# Designing a minibinder against the bactofilin CcmA

This site poses a mixed chemical problem: a binder has to pair with the polar backbone of an exposed strand while also covering the greasy side chains beside it. The target is CcmA, a bactofilin-family protein from Chitinophagaceae, and the sequence shown may be just one domain of it.

Target sequence: MLKLLSLIRKNGICCIPKGAVVHGGIDVSVPLYVYGTIYGEVKAGALVYLGNTGSIVGNVHAARLVVYGQIQGEIMISGEAKMMNSANIIGNISASPLVIDKDARIDGQVNAIHQSAADNNDTAPTQPPRWI

Starting 66-residue binder: MSKYKVYVIEYKKGDKTYVLLKIQDKETGEIKQYIELEKDDELIKESLEFLEVVYGDFEIKEIKID

Here is the predicted structure of the unmutated complex.
């Protein structure tokens, strides 16, 4: 299990392991995989992948985002964001497109081109992102 | 000559031993980031690898408190 995580890091990616509590802003150009906790702003030039043990308290700027864990803050993604089945978001999300699993929890405003995998039901009562 | 220094600070809190990683800009003295860990050799290694991706090369200084 731990050796698999070590192999992932060897391919020019950045990983914050489970059990690490990081304080301060992060600015990386390679994919960032987060299984620990971050207190600070996250800026990534590529993918941010937040695993189910991962937590971010702060604003997130990234090219792409995949979330299983928790984020509290403003999320601004220049490309695609995916909120997976265990995602728990407190704050506003801006992405284009935005894919939200039916089990994801979002407490905030969504400003994005929404692509639902199953149904074409709006998940927000406010006027969310317009149609693609 | 590396631009950054990482202090690896070992300390006790209750019955457990912890490690604080502090990365400092040598020129300005600014602490750029710090990471709190339980003392675990693999976790420390993985966290230092993270810091290397973000900051590049750095000098390591180990400190034990207590």
């Amino acid at each position: 299990m731990l050796k698999l995580l070590s192999l992932i890091r060897k391919n020019g990616i950045c990983c914050i392991p489970k059990g690490a509590v990081v304080h301060g802003g992060i600015d990386v150009s390679v994919p960032l995989y987060v299984y620990g906790t971050i207190y600070g702003e996250v800026k990534a030039g590529a993918l941010v992948y937040l695993g189910n043990t991962g937590s971010i308290v702060g604003n997130v700027h990234a090219a792409r985002l995949v979330v299983y864990g928790q984020i509290q803050g403003e999320i601004m993604i220049s490309g695609e964001a995916k909120m997976m089945n265990s995602a728990n978001i407190i704050g506003n999300i801006s992405a284009s497109p935005l894919v939200i699993d039916k089990d994801a929890r979002i407490d905030g405003q969504v400003n994005a081109i929404h692509q639902s995998a199953a149904d074409n039901n709006d998940t927000a009562p406010t006027q969310p992102p317009r149609w693609i | 000559m590396s631009k950054y220094k990482v202090y690896v600070i070992e300390y006790k809190k209750g019955d457990k031993t912890y490690v604080l990683l502090k990365i400092q800009d040598k020129e300005t003295g600014e602490i750029k980031q710090y990471i709190e860990l339980e003392k675990d050799d693999e976790l420390i290694k993985e966290s230092l690898e993270f810091l290397e991706v973000v900051y590049g090369d750095f000098e390591i200084k180990e400190i034990k408190i207590d």

All structures and binding changes here come from computation, with nothing measured at the bench.

The binder's third strand runs along target V21 to H23, held by backbone hydrogen bonds from binder Y34 and E36. Its helix lies alongside, setting F50 against target C14, I16, V22 and I26. Each variant makes one substitution in the incumbent, the best design so far, and is compared with it.

## Q33H

Binder Q33, on the third strand, rests against target V22 and hydrogen-bonds to the backbone of G24 and G25. With histidine here, predicted affinity is far lower. The ring keeps those hydrogen bonds but lies against G24 instead of V22, suggesting that the nonpolar contact matters.

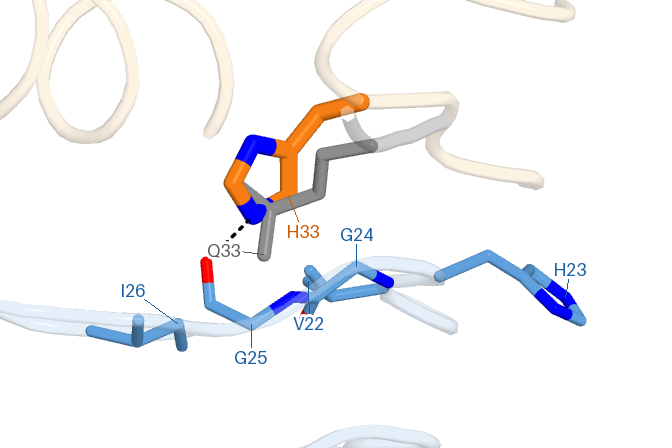
Q33H near target V22, G24 and G25, with the old side chain gray, the new one orange and target residues blue. Here and below, any dashes link polar atoms that lie close in one sampled model; only those that persist from model to model count as bonds in the text.

## S47D

S47, in the binder's helix, only grazes target P17 and A20. Aspartate is predicted to destabilize the complex severely. No reliable pose emerges, so the cause is uncertain, but a charge may be costly beside these nonpolar residues.

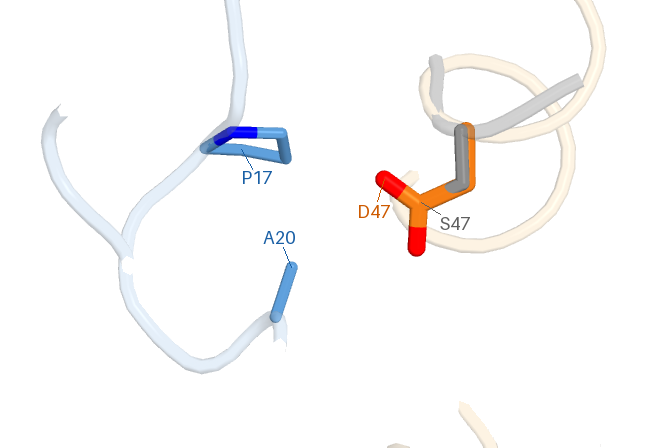
S47D with target P17 and A20.

## I35F

Binder I35 sits on the third strand against target A20 and V22. Predicted affinity falls sharply with phenylalanine. The variant cannot be placed with confidence; perhaps the rigid ring does not fit where isoleucine does.

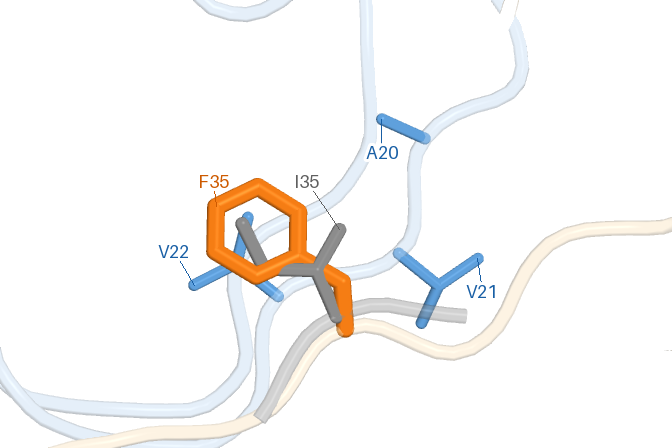
I35F with target A20, V21 and V22.

## E46P

The binder's helical E46 leans on target P17. Proline is predicted to destabilize the complex greatly. It still meets P17, and binder F50 gains target L32, but the binder loses its I35 contact with A20, its L43 contact with G19 and its E36 hydrogen bond to H23. Proline lacks an amide hydrogen and probably distorts the helix.

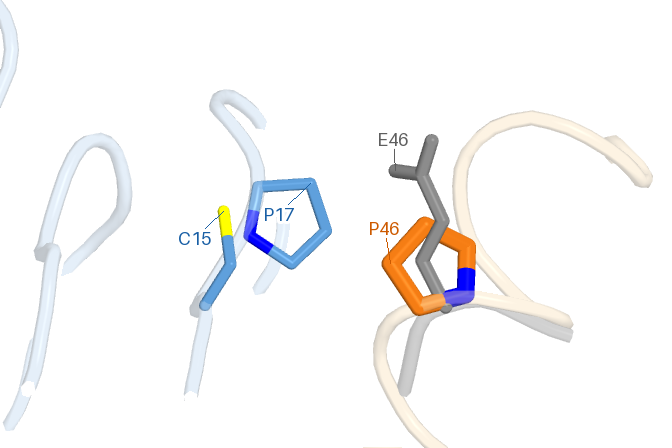
E46P near target C15 and P17, with the old binder laid onto the new pose.

## V54R

Binder V54, late in the helix, lightly brushes target C14, D27 and V28. Arginine gives much lower predicted affinity. It lies against D27 and hydrogen-bonds to its backbone, so the new contacts do not explain the loss. Its bulk or charge may be unwelcome.

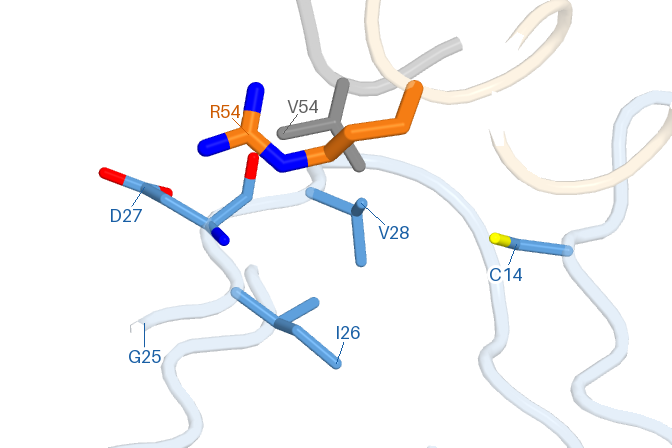
V54R with target C14, D27 and V28.

## E36M

Binder E36 pairs its backbone with target V21, and also hydrogen-bonds to and rests against H23. Methionine is predicted to be strongly destabilizing. The backbone pairing survives while the H23 contacts disappear, though that alone need not explain the drop. A nonpolar side chain may suit this spot poorly.

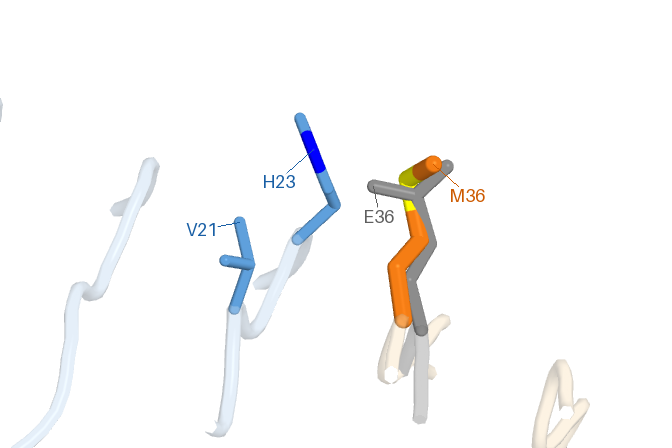
E36M with target V21 and H23.

## V54A

Here the binder valine that skims target C14, D27 and V28 becomes alanine. Predicted affinity is essentially unchanged, and the incumbent stays. Alanine still grazes D27 and V28, while binder L48 picks up target L5. Valine's extra carbons apparently contribute little.

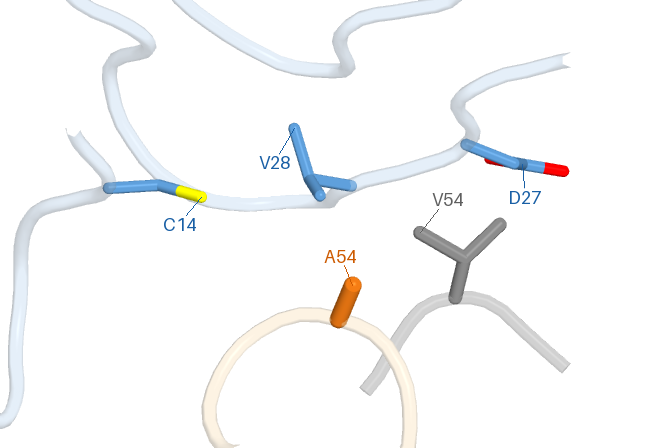
V54A with target C14, D27 and V28.

## E36R

Arginine replaces the binder glutamate that engages target V21 and H23. The complex is predicted to be about as stable as before, so the incumbent remains. R36 keeps the backbone pairing and lies against V21, although both it and binder Y34 give up side-chain contact with H23. The hydrogen bond from position 36 to H23 thus looks dispensable, and arginine may fare better than methionine through its polarity or its V21 contact.

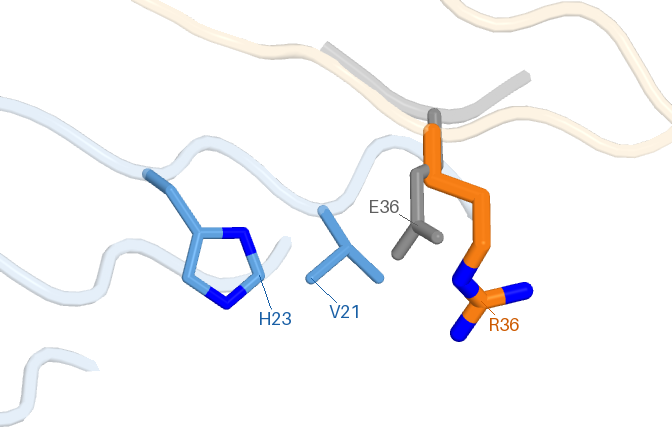
E36R with target V21 and H23.

## Q33A

Binder Q33, which touches target V22 and the G24 and G25 backbone, is cut back to alanine. Predicted affinity drops steeply. Alanine only just reaches H23 and G24 and, like histidine, leaves V22 without its partner at this position.

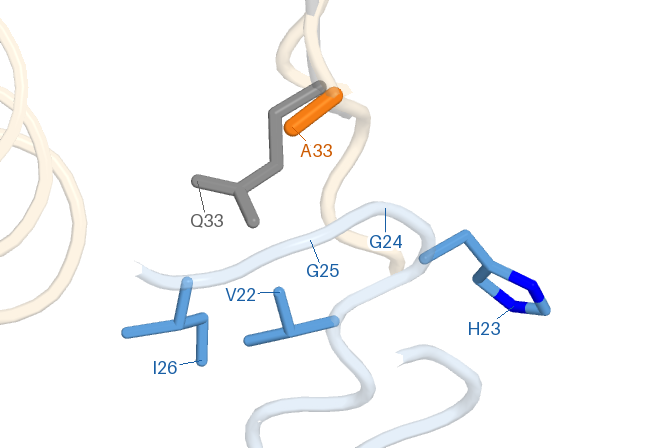
Q33A with target V22, H23, G24 and G25.

## E46Y

Tyrosine replaces binder E46 beside target P17. Predicted affinity is lower, though less drastically than with proline. The ring keeps P17 and adds target L5, but binder L43 again loses G19, hinting that the larger side chain unsettles this end of the helix.

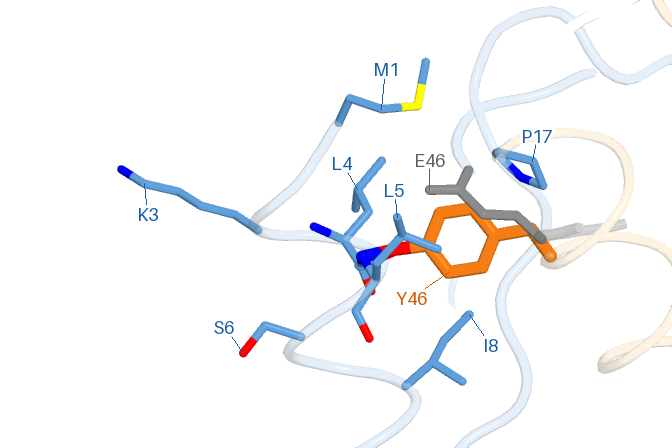
E46Y near target L5 and P17.

## L43W

L43, early in the binder's helix, covers target P17 and G19. Tryptophan is predicted to destabilize the complex badly. It contacts K18 and G19 and hydrogen-bonds to the K18 backbone, but leaves P17, and binder L37 loses target A20. The indole seems too large to sit where leucine does.

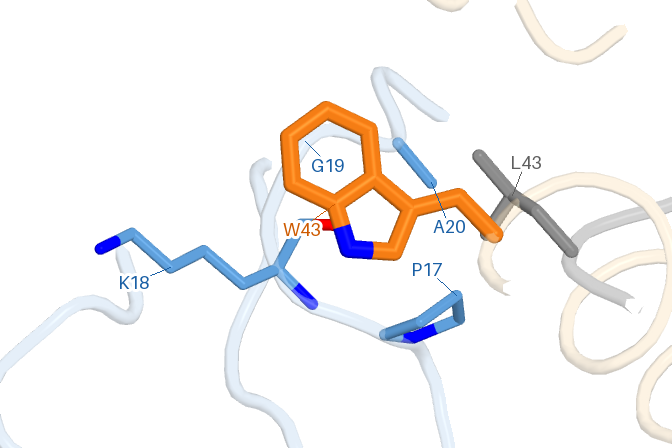
L43W with target P17, K18, G19 and A20.

## V53A

Binder V53 rests on target C14, a helical turn beyond F50. With alanine, predicted affinity is higher, and this variant becomes the incumbent. A53 still touches C14, the pose shifts, and binder F50 gains target C15. The smaller side chain plausibly lets the helix settle more snugly.

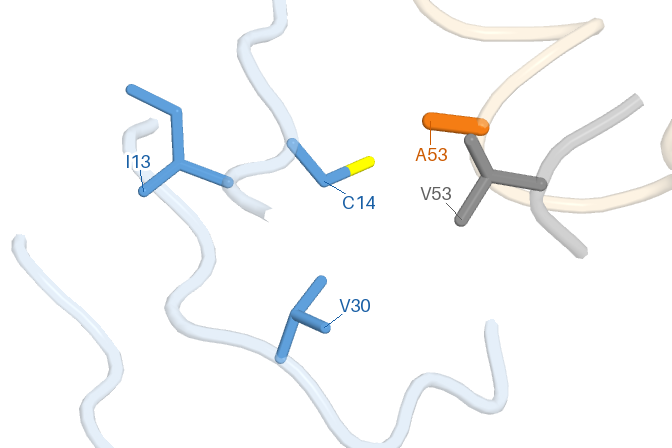
V53A near target I13 and C14.

## L43F

On the V53A background, phenylalanine replaces the binder leucine over target P17 and G19. Predicted affinity is far lower. The ring meets P17 and K18 but misses G19. Binder F50 trades target C15 and V22 for L32, and binder E36 loses its hydrogen bond to H23. As with tryptophan, aromatic bulk appears to displace neighboring contacts.

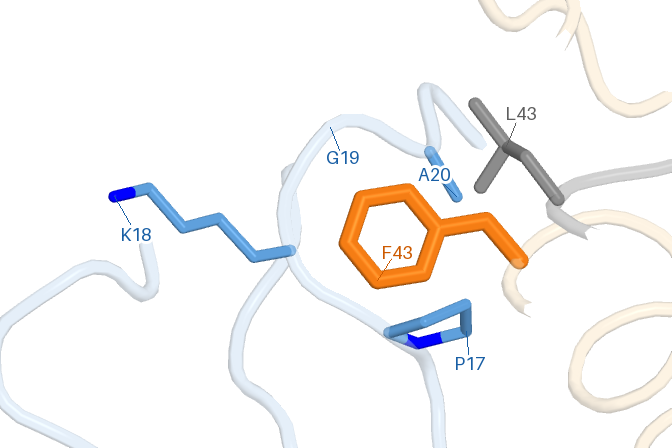
L43F with target P17, K18 and G19.

## Q33R

Arginine takes the place of binder Q33, next to target V22, G24 and G25. A large destabilization of the complex is predicted. There is no trustworthy pose to inspect, but a charged group may be a poor neighbor for V22.

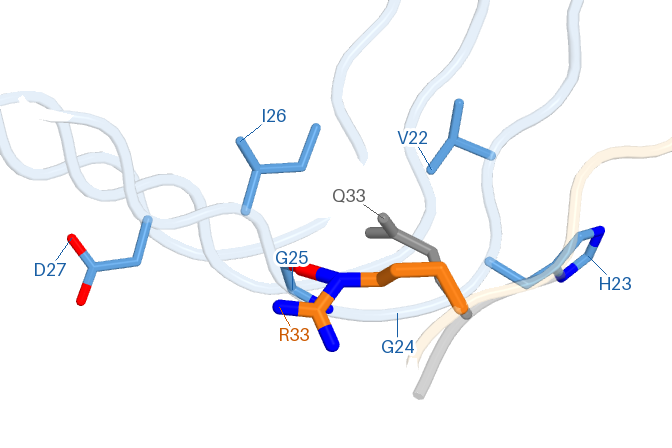
Q33R with target V22, G24 and G25.

## Q33M

The same binder glutamine, with its V22 contact and hydrogen bonds to target G24 and G25, becomes methionine. This substitution is predicted to stabilize the complex and joins V53A in the incumbent. M33 keeps V22 and gives up the hydrogen bonds, the reverse of histidine. Together, the variants here suggest that covering V22 with a flexible, uncharged chain matters more than bonding to the glycines.

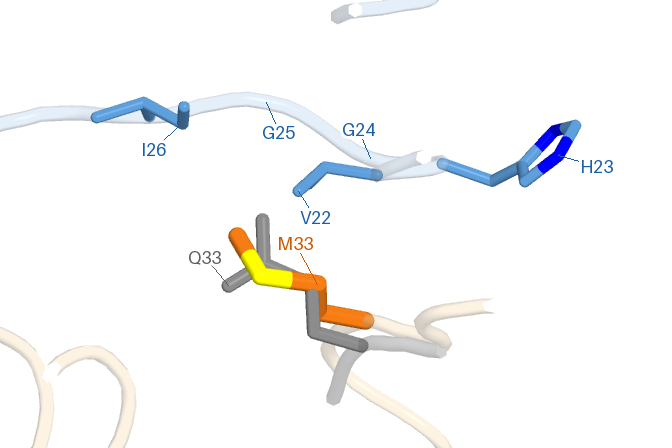
Q33M with target V22, G24 and G25.

## E52Y

The binder's helical E52 makes only glancing contact with target R9. Tyrosine gives higher predicted affinity and is carried forward. The ring lies against target K10, while binder I44 gains target L4 and binder K45 gains target L7. The added nonpolar contact probably outweighs a new drawback, the closeness of K45 to the like-charged target R9.

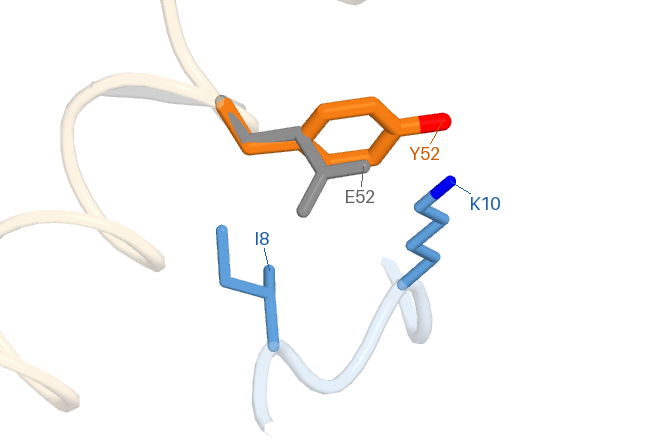
E52Y near target I8 and K10, with the old binder laid onto the new pose.

## S47K

Lysine replaces binder S47, which sits just within reach of target P17 and A20. Predicted affinity is much lower, and the incumbent stands. As with aspartate, no dependable pose is found. Since both charges fare badly, this position probably lacks the room or the water exposure that they need.

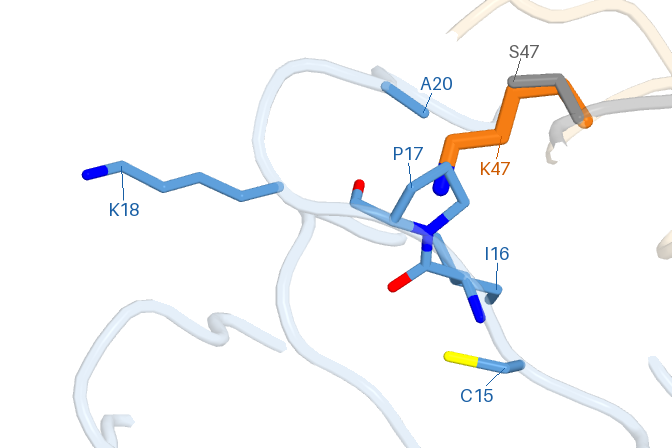
S47K near target P17 and A20, with the variant laid onto the earlier design's pose.

## The resulting design

The best design combines Q33M, V53A and E52Y. Its predicted affinity is far higher than that of the start, and its interface is modelled with confidence.

Final sequence: MSKYKVYVIEYKKGDKTYVLLKIQDKETGEIKMYIELEKDDELIKESLEFLYAVYGDFEIKEIKID

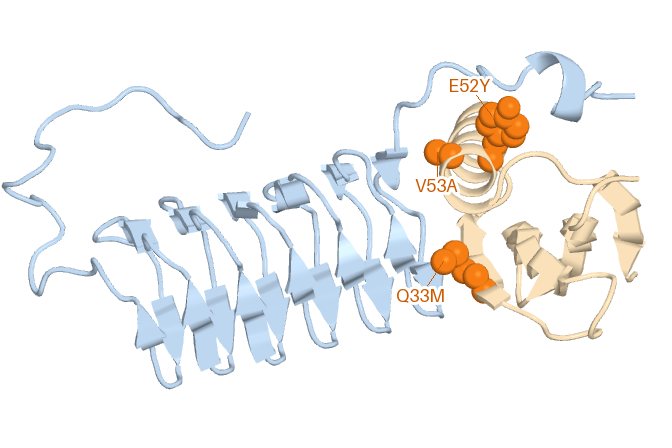
The whole final complex, with the target pale blue, the binder pale orange and the side chains that differ from the start as orange spheres.

## What this target wants from a binder

The predictions favor a strand paired with target V21 and H23 through the backbones of binder positions 36 and 34, flanked by nonpolar side chains. Methionine at 33 covers target V22, while I35 and L37 meet A20. Position 36 accepts glutamate or arginine but not methionine.

On the binder's helix, F50 spans target C14, C15, I16, V22 and I26, though it is never itself substituted. The predictions favor leucine at 43 and glutamate at 46 against target P17, the small serine at 47, alanine at 53, and valine or alanine at 54. Tyrosine at 52 suits target K10. In the final model, the target's N-terminal segment also meets binder V8, I44, K45, L48, E49, F58 and I60, and binder D57 forms a salt bridge with K10, but these contributions are not tested individually.

The predictions disfavor aromatic rings at binder positions 35, 43 and 46, proline at 46, either charge at 47, arginine at 54, and histidine, alanine or arginine at 33. A new hydrogen bond is no guarantee of higher predicted affinity here, and a close nonpolar fit appears to count for more.